# Fitting a minibinder to the helical face of a sigma factor

A protein surface that is rich in charge and offers only a modest hydrophobic patch poses an awkward problem. A binder has to exclude water from the nonpolar part while leaving the surrounding charges either paired or solvated. Here that surface belongs to an RNA polymerase sigma factor from Bacillota, possibly a single domain of it, and the binder is a 64-residue miniprotein.

Target sequence: MTVTEYLEQIKTARQEVEYCRRKIDELHDMAMRISGCSFEEHNSPNRQTEARFVKYLDEIEEMKTELEQKREKHMALELEITHTLMSLPDPQERQVLELIFLHGLTTQETAKQMLLSTATVKRRKADALIELEKMLHDEPQ

Starting binder: SDARRRVAERITRLYPEANPGADVNDPAIRRRIRSATSIALGIPGDEGAEPTEEQIKDVVRRLQ

Here is the predicted structure of the unmutated complex.
């Protein structure tokens, strides 16, 4: 596993959390549409409509459990990556990787925050990744 | 992408020249080439620009 692949794991973990949140919102909206139809005089609930509503509520509960598991994984990975970045001696190298990988900033957003050019941010990122690759996979000397 | 493939091929050719005796089929060397490729692709200042030959050589030298 390269350092870049290792650090990219946080993006996947974040996307999994976000997927679970969106799915819960979608299921909740679907359940509310069924409930709203039940208020209409011509849209009385039946066994099939009630079964669909209960199924959505069951899916929401399952997805909330999965969301909590994905959030725990994301927080654990965030802590592990934070400790890895602390091994870099250069504070700008640490900050660039923190902003890009832990905070999810673009190169342009990182440059704006650090008061550096985008070219400088990309160079600091490359320098930081090279140092980490050496520290994690290769022995000194 | 086509850029990643081109940079990886260039690094694969440059690596044995910079590291005599290196076997590019060795999993550890292939991992290092893959890492160098990803790092080099991040260096250009312009969107979509490929790294220069000098930038590629610098990454290869520093990841011995």
């Amino acid at each position: 596993m390269t350092v870049t692949e290792y650090l990219e794991q946080i993006k996947t973990a974040r996307q999994e959390v976000e997927y679970c949140r969106r799915k819960i919102d979608e299921l909740h909206d679907m359940a509310m549409r069924i409930s709203g139809c039940s208020f209409e005089e011509h849209n009385s609930p039946n066994r099939q409509t009630e079964a669909r509503f209960v199924k959505y509520l069951d899916e929401i509960e399952e997805m909330k459990t999965e969301l909590e598991q994905k959030r725990e994984k994301h927080m654990a990975l965030e802590l592990e990556i934070t400790h890895t970045l602390m091994s870099l001696p250069d504070p700008q190298e640490r900050q660039v990787l923190e902003l890009i990988f832990l905070h999810g900033l673009t190169t342009q957003e990182t440059a704006k925050q650090m008061l550096l050019s985008t070219a400088t941010v990309k160079r600091r990122k490359a320098d930081a990744l090279i140092e980490l690759e050496k520290m994690l996979h290769d022995e000194p000397q | 992408s086509d850029a990643r493939r081109r940079v990886a091929e260039r690094i694969t050719r440059l690596y044995p020249e910079a590291n005599p005796g290196a076997d590019v089929n060795d999993p550890a060397i292939r991992r290092r080439i893959r890492s160098a490729t990803s790092i080099a692709l991040g260096i250009p200042g312009d969107e979509g620009a490929e790294p220069t030959e000098e930038q590629i050589k610098d990454v290869v030298r520093r990841l011995q």

The site brings together the target's N-terminus, around T2 to E5, and a helix running through K122 to H137. Target A126, L129 and I130 form the hydrophobic patch, bordered by D127, E133 and several lysines. The binder meets it with its second helix and the end of its third.

All structures and binding outcomes here are computational estimates, and none has been measured. Each design adds one mutation to the baseline, the best binder so far, which at first is the starting sequence.

## The hydrophobic patch and its borders

Predicted affinity following I39L turns out much lower. Binder I39, on the second helix, lies across target A126, L129 and I130, whereas the leucine variant cannot be placed on the target reliably. Leucine has the same volume but branches one carbon farther out, so the patch probably selects for shape as well as hydrophobicity.

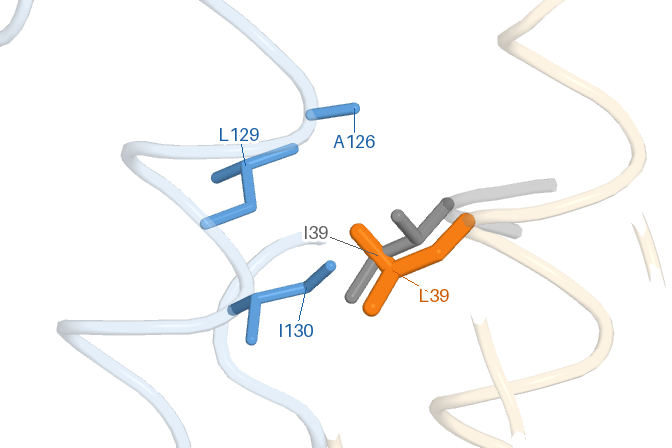
The I39L mutation beside target A126, L129 and I130, with the old side chain in gray, the new one in orange and target residues in blue. Here and below, any dashes link polar atoms that lie close in one sampled model; some don't hold up in repeat predictions, and the text doesn't count them.

Applied to the baseline, L63Q is predicted to disfavor binding strongly. Binder L63, just past the third helix, rests against target I130 and E133. With glutamine the model finds no convincing complex. I suspect that an amide makes a poor cover for I130, since burying it costs hydrogen bonds to water.

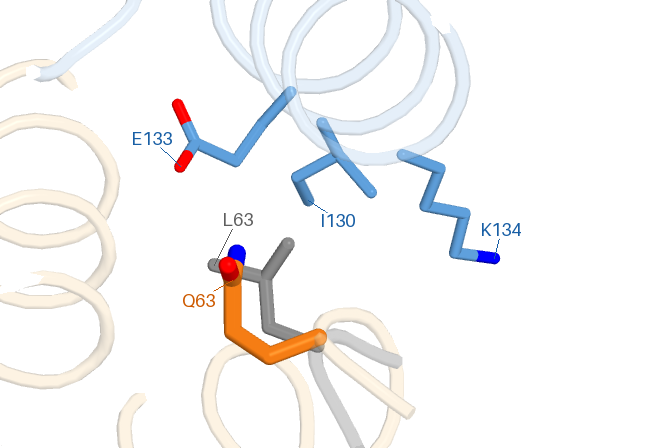
L63Q laid onto the earlier design's pose, with target I130, E133 and K134.

With I39V, the binder appears in the model to bind far less tightly. Valine keeps isoleucine's beta branch but is one carbon shorter, and the arrangement over target A126, L129 and I130 becomes uncertain. Together with the leucine result, this suggests that both reach and branching matter.

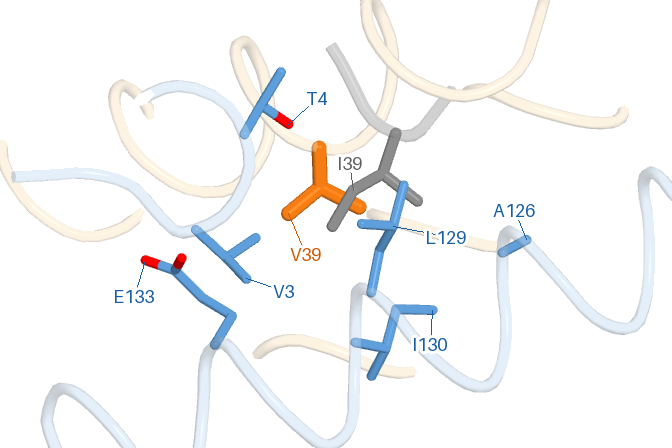
I39V among target V3, T4, A126, L129, I130 and E133.

Computed affinity after L63E falls sharply, and no dependable binding mode remains. The mutation puts a carboxylate where leucine meets target I130 and E133. Repulsion from E133 may contribute, but neutral glutamine also fares badly, so the loss of hydrophobic cover is the simpler reading.

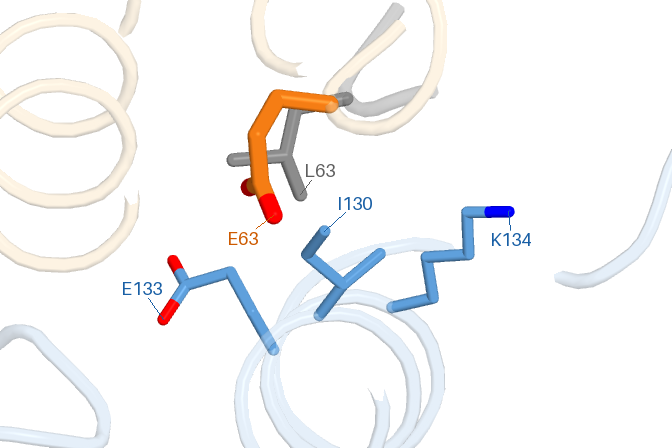
L63E superposed on the earlier pose, near target I130, E133 and K134.

G42R is expected to work heavily against binding. Binder G42, late in the second helix, only grazes target K122, and the arginine variant has no well-defined position on the target. A long cationic side chain may be too bulky here, or unwelcome near target K122 and K125.

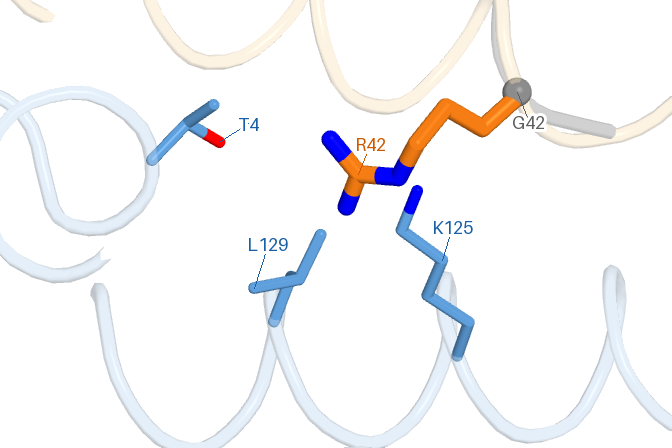
G42R laid onto the earlier pose, with target T4, K125 and L129.

With R62L, the modelled binder holds the target much more weakly. Binder R62, on the third helix, forms a salt bridge with target D127, leans on I130 and has a backbone-mediated hydrogen bond with K134. Leucine could in principle supply the nonpolar contact but not the charge, and it yields no trustworthy complex.

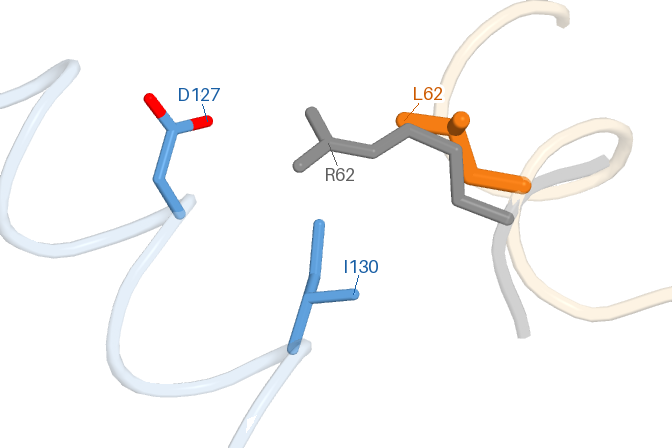
R62L superposed on the earlier pose, beside target D127 and I130.

## Along the second and third helices

Predicted affinity following R32M drops steeply. Binder R32, on the second helix, pairs with target D138, just beyond the target's helix. Methionine is similarly long and flexible but neutral, and the docking becomes uncertain. Even this peripheral charge seems to help hold the binder in place.

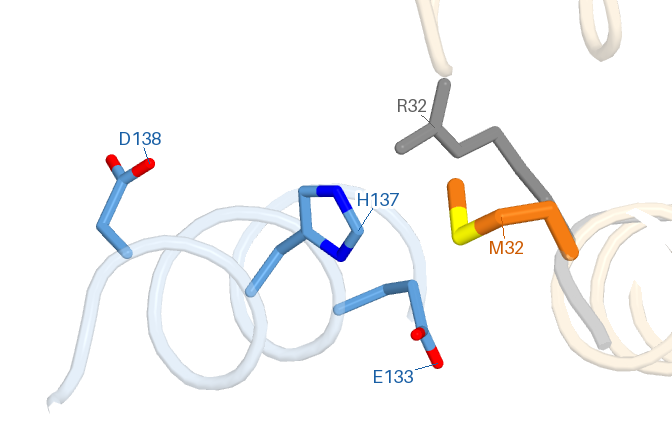
R32M near target E133, H137 and D138.

Applied to the baseline, P44Y strongly disfavors binding in the calculation. Binder P44 ends the second helix, and its backbone accepts a hydrogen bond from target K122. The tyrosine variant cannot be docked with any assurance. Tyrosine keeps the carbonyl, so the loss may lie in proline's restraint on the local backbone.

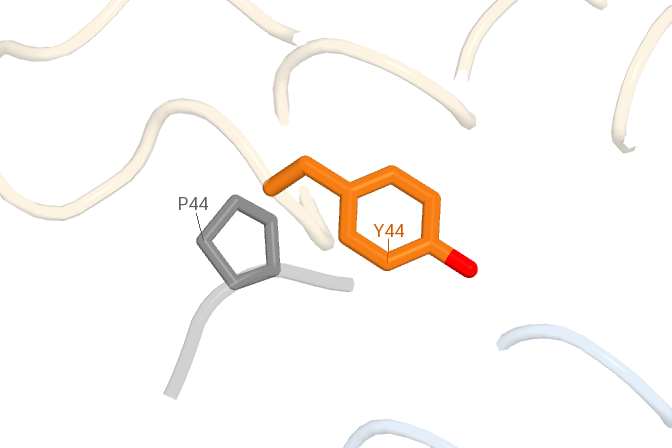
P44Y, with no target residue close enough to be drawn.

With L63A, binding is predicted to be far weaker. A methyl group can cover little of the surface that leucine occupies on target I130 and E133, and again no reliable complex emerges. Glutamine, glutamate and alanine all fall short, which points to a need for both bulk and nonpolar character.

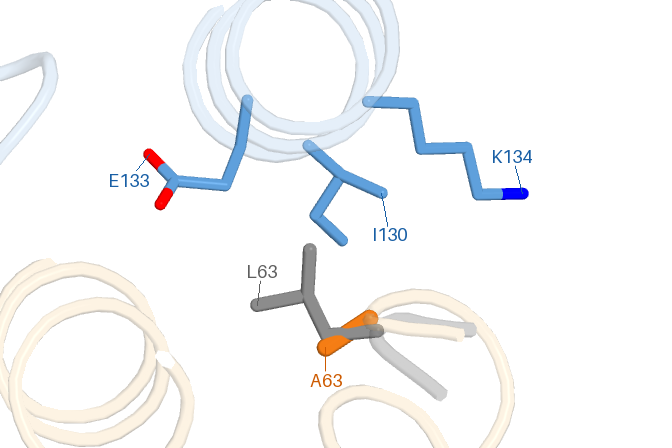
L63A beside target I130, E133 and K134.

Computed affinity after R31K comes out lower. Binder R31, on the second helix, makes a salt bridge with target E133 and lies against H137. Lysine retains the charge, yet its complex is poorly defined. The flat guanidinium group, able to hydrogen-bond in several directions and rest on a ring, probably suits these partners better than an amine.

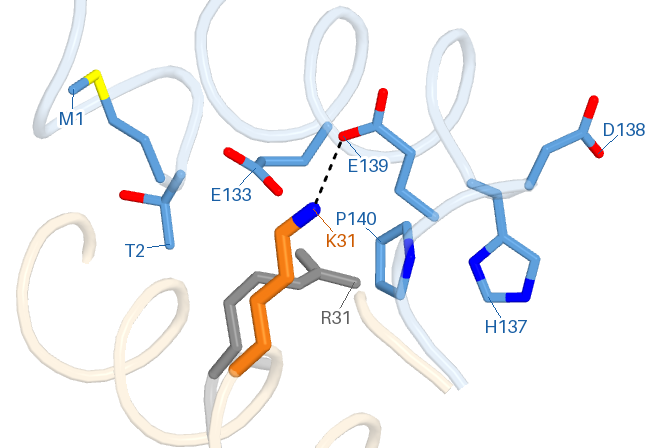
R31K with the surrounding target residues, including T2, E133, H137 and E139.

R62V, made on the baseline, is predicted to impair binding severely. Valine is too short to reproduce arginine's reach across target I130 and cannot pair with D127, and the binder's placement is left unresolved. As with leucine, a purely hydrophobic residue seems inadequate where patch and charge adjoin.

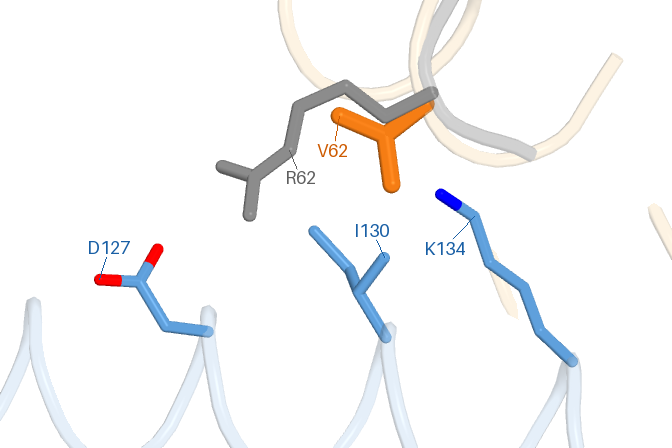
R62V laid onto the earlier pose, with target D127, I130 and K134.

With S35V, the binder is expected to bind much less tightly. Binder S35, in the middle of the second helix, sits between target T2 and E133 and hydrogen-bonds to the latter. Valine gives no credible arrangement. It removes the hydroxyl and adds branched bulk, and either change could be responsible.

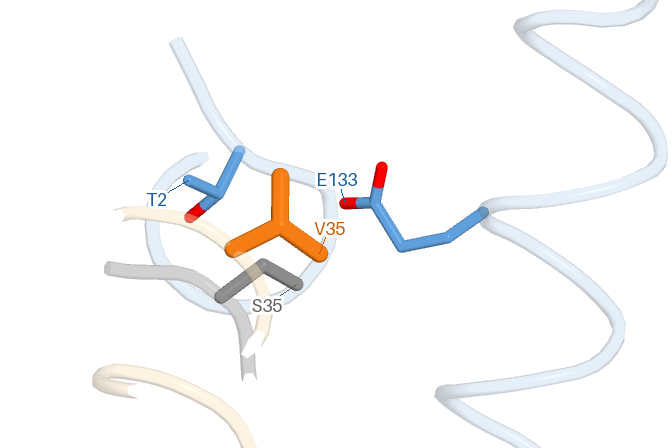
S35V with target T2 and E133.

Predicted affinity following V59W is far lower. Binder V59, on the third helix, makes only glancing contact with target I130, and the tryptophan variant finds no settled position. That slight contact does not explain the loss, though an indole could crowd the interface or disturb the binder's own core.

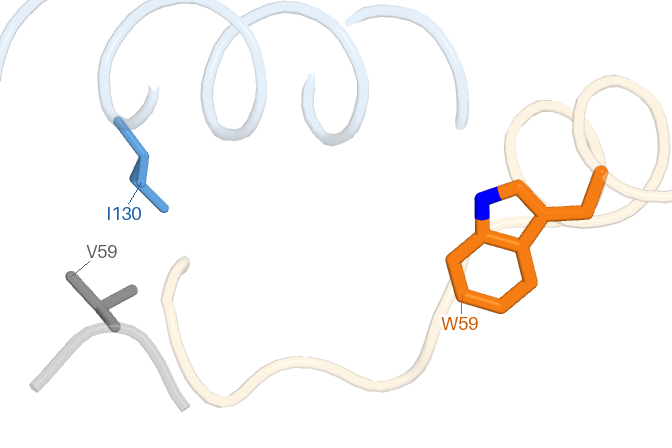
V59W superposed on the earlier pose, next to target I130.

## The second helix from the patch to the lysines

Applied to the baseline, G42A is predicted to favor binding strongly, and it is carried forward. Where glycine just brushes target K122, A42 has a backbone hydrogen bond with K125, and the whole binder shifts. Binder I39 gains target V3 and E133 while leaving A126. Binder P44 loses its hydrogen bond to K122, and L63 comes off I130.

Alanine favors a helix more than glycine does, and its methyl may fit where arginine does not. With so many contacts rearranged, however, I would not credit the new hydrogen bond alone.

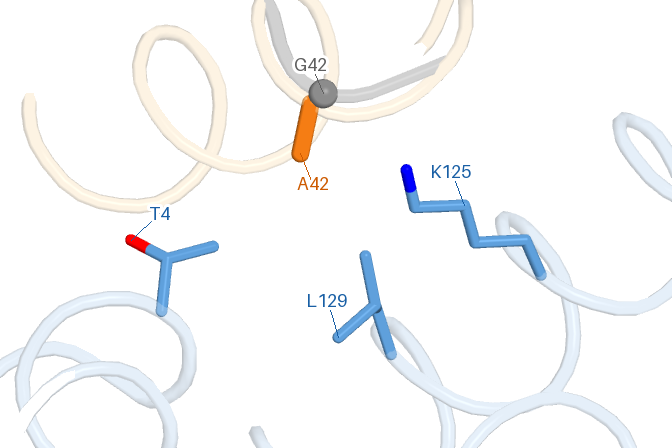
G42A with target T4, K125 and L129, the old binder laid onto the new pose.

With I43S added to this new baseline, modelled binding is far weaker. Binder I43, late in the second helix, lies against target K122 and A126, while serine keeps only a marginal touch on K122. Binder I39 returns to A126 and leaves V3 and E133, L63 regains I130, and R32 picks up E133. These exchanges evidently fail to replace isoleucine's nonpolar surface.

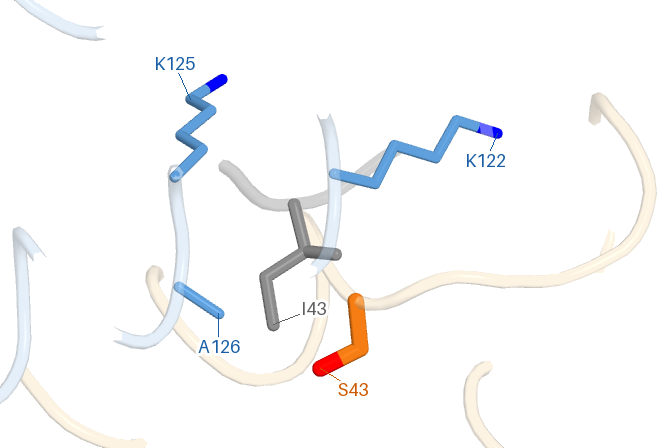
I43S beside target K122, K125 and A126.

Computed affinity following I39D falls a long way. In the shifted baseline, binder I39 contacts target V3, L129, I130 and E133. Aspartate would bury a charge among hydrophobic side chains and next to another acid, and no plausible complex is resolved. Like leucine and valine, it also lacks isoleucine's particular shape.

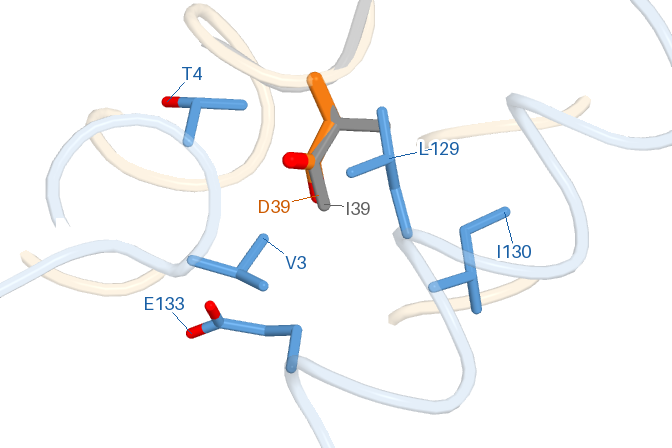
I39D laid onto the earlier pose, among target V3, T4, L129, I130 and E133.

## The target's N-terminus and the edge of the patch

Applied to the baseline, S38Q favors binding in the prediction and is kept. Binder S38, on the second helix, touches only target T4. Glutamine lies along T2, T4 and E5 and hydrogen-bonds to T2 and E5, so its length and amide appear well matched to this polar corner. Farther off, binder D46 meets target T106 and E47 forms a salt bridge with K122, while I39 loses E133. These changes may share in the gain.

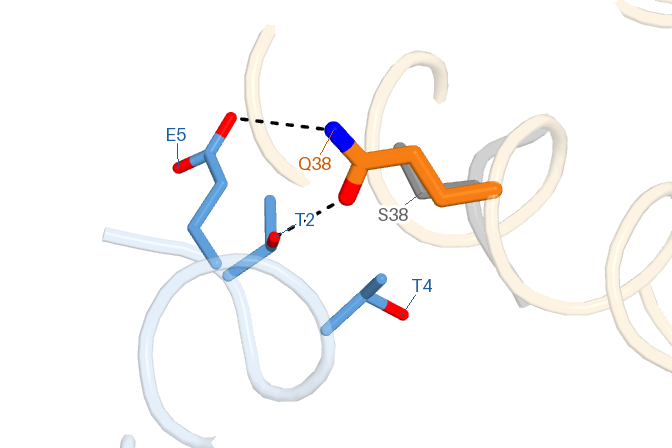
S38Q against target T2, T4 and E5.

With R34K, the binder is predicted to bind about as tightly, and the baseline keeps its arginine. At this second-helix position, both side chains rest on target T2 and form a salt bridge with E5. Unlike binder position 31, this one seems content with either long cation.

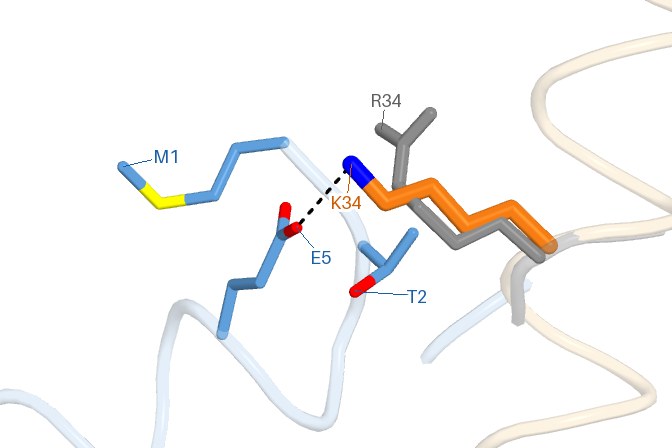
R34K with target M1, T2 and E5.

Predicted affinity after V59I turns out lower. Valine and isoleucine both merely skim target I130, so the contacts offer no explanation. Given the tryptophan result, there may be little room for extra bulk at this binder position.

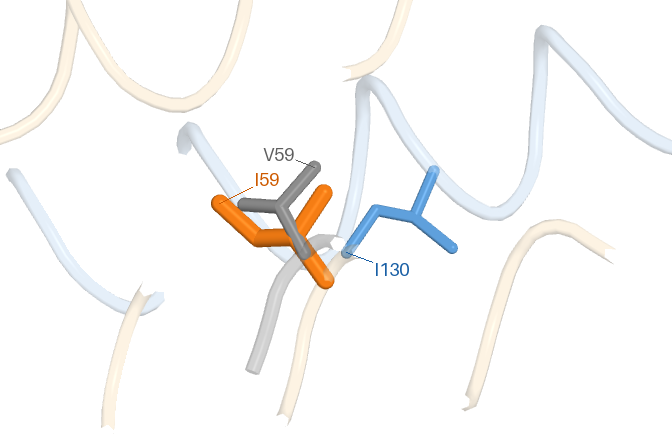
V59I next to target I130.

## The interface as a whole

The best design carries G42A and S38Q. It is predicted to bind far better than the starting binder, and its interface is modelled with confidence.

Final binder: SDARRRVAERITRLYPEANPGADVNDPAIRRRIRSATQIALAIPGDEGAEPTEEQIKDVVRRLQ

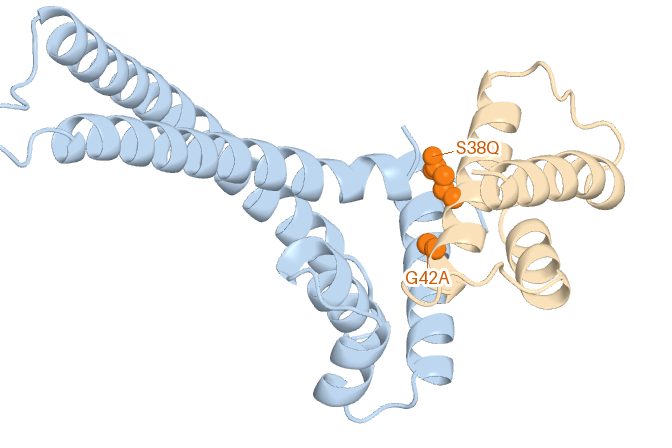
The whole final complex, with the target in pale blue, the binder in pale orange and the side chains that differ from the start as orange spheres.

The predictions favor a closely fitted hydrophobic center. Binder I39 covers target V3, L129 and I130, I43 covers K122 and A126, and L63 lies against I130 and E133. Isoleucine is preferred at 39 even over its closest relatives, and positions 43 and 63 appear to need substantial nonpolar side chains. Nearby, the models favor small residues: alanine over glycine or arginine at binder position 42, and valine over anything larger tried at 59.

Around that center, the predictions favor positive charges facing the target's acids. In the final model, binder R62 pairs with target D127, R31 with E133 and E139 while also engaging H137, and R32 with E139. Arginine is preferred to lysine at 31, whereas either serves at 34 opposite target E5. Neutral hydrogen-bonding residues complete the surface, with binder S35 reaching target E133 and Q38 reaching T2 and E5.

What the predictions argue against is shrinking the hydrophobic residues or making them polar, trading the arginines at 32 and 62 or the serine at 35 for nonpolar side chains, and putting bulky residues at 42, 44 or 59.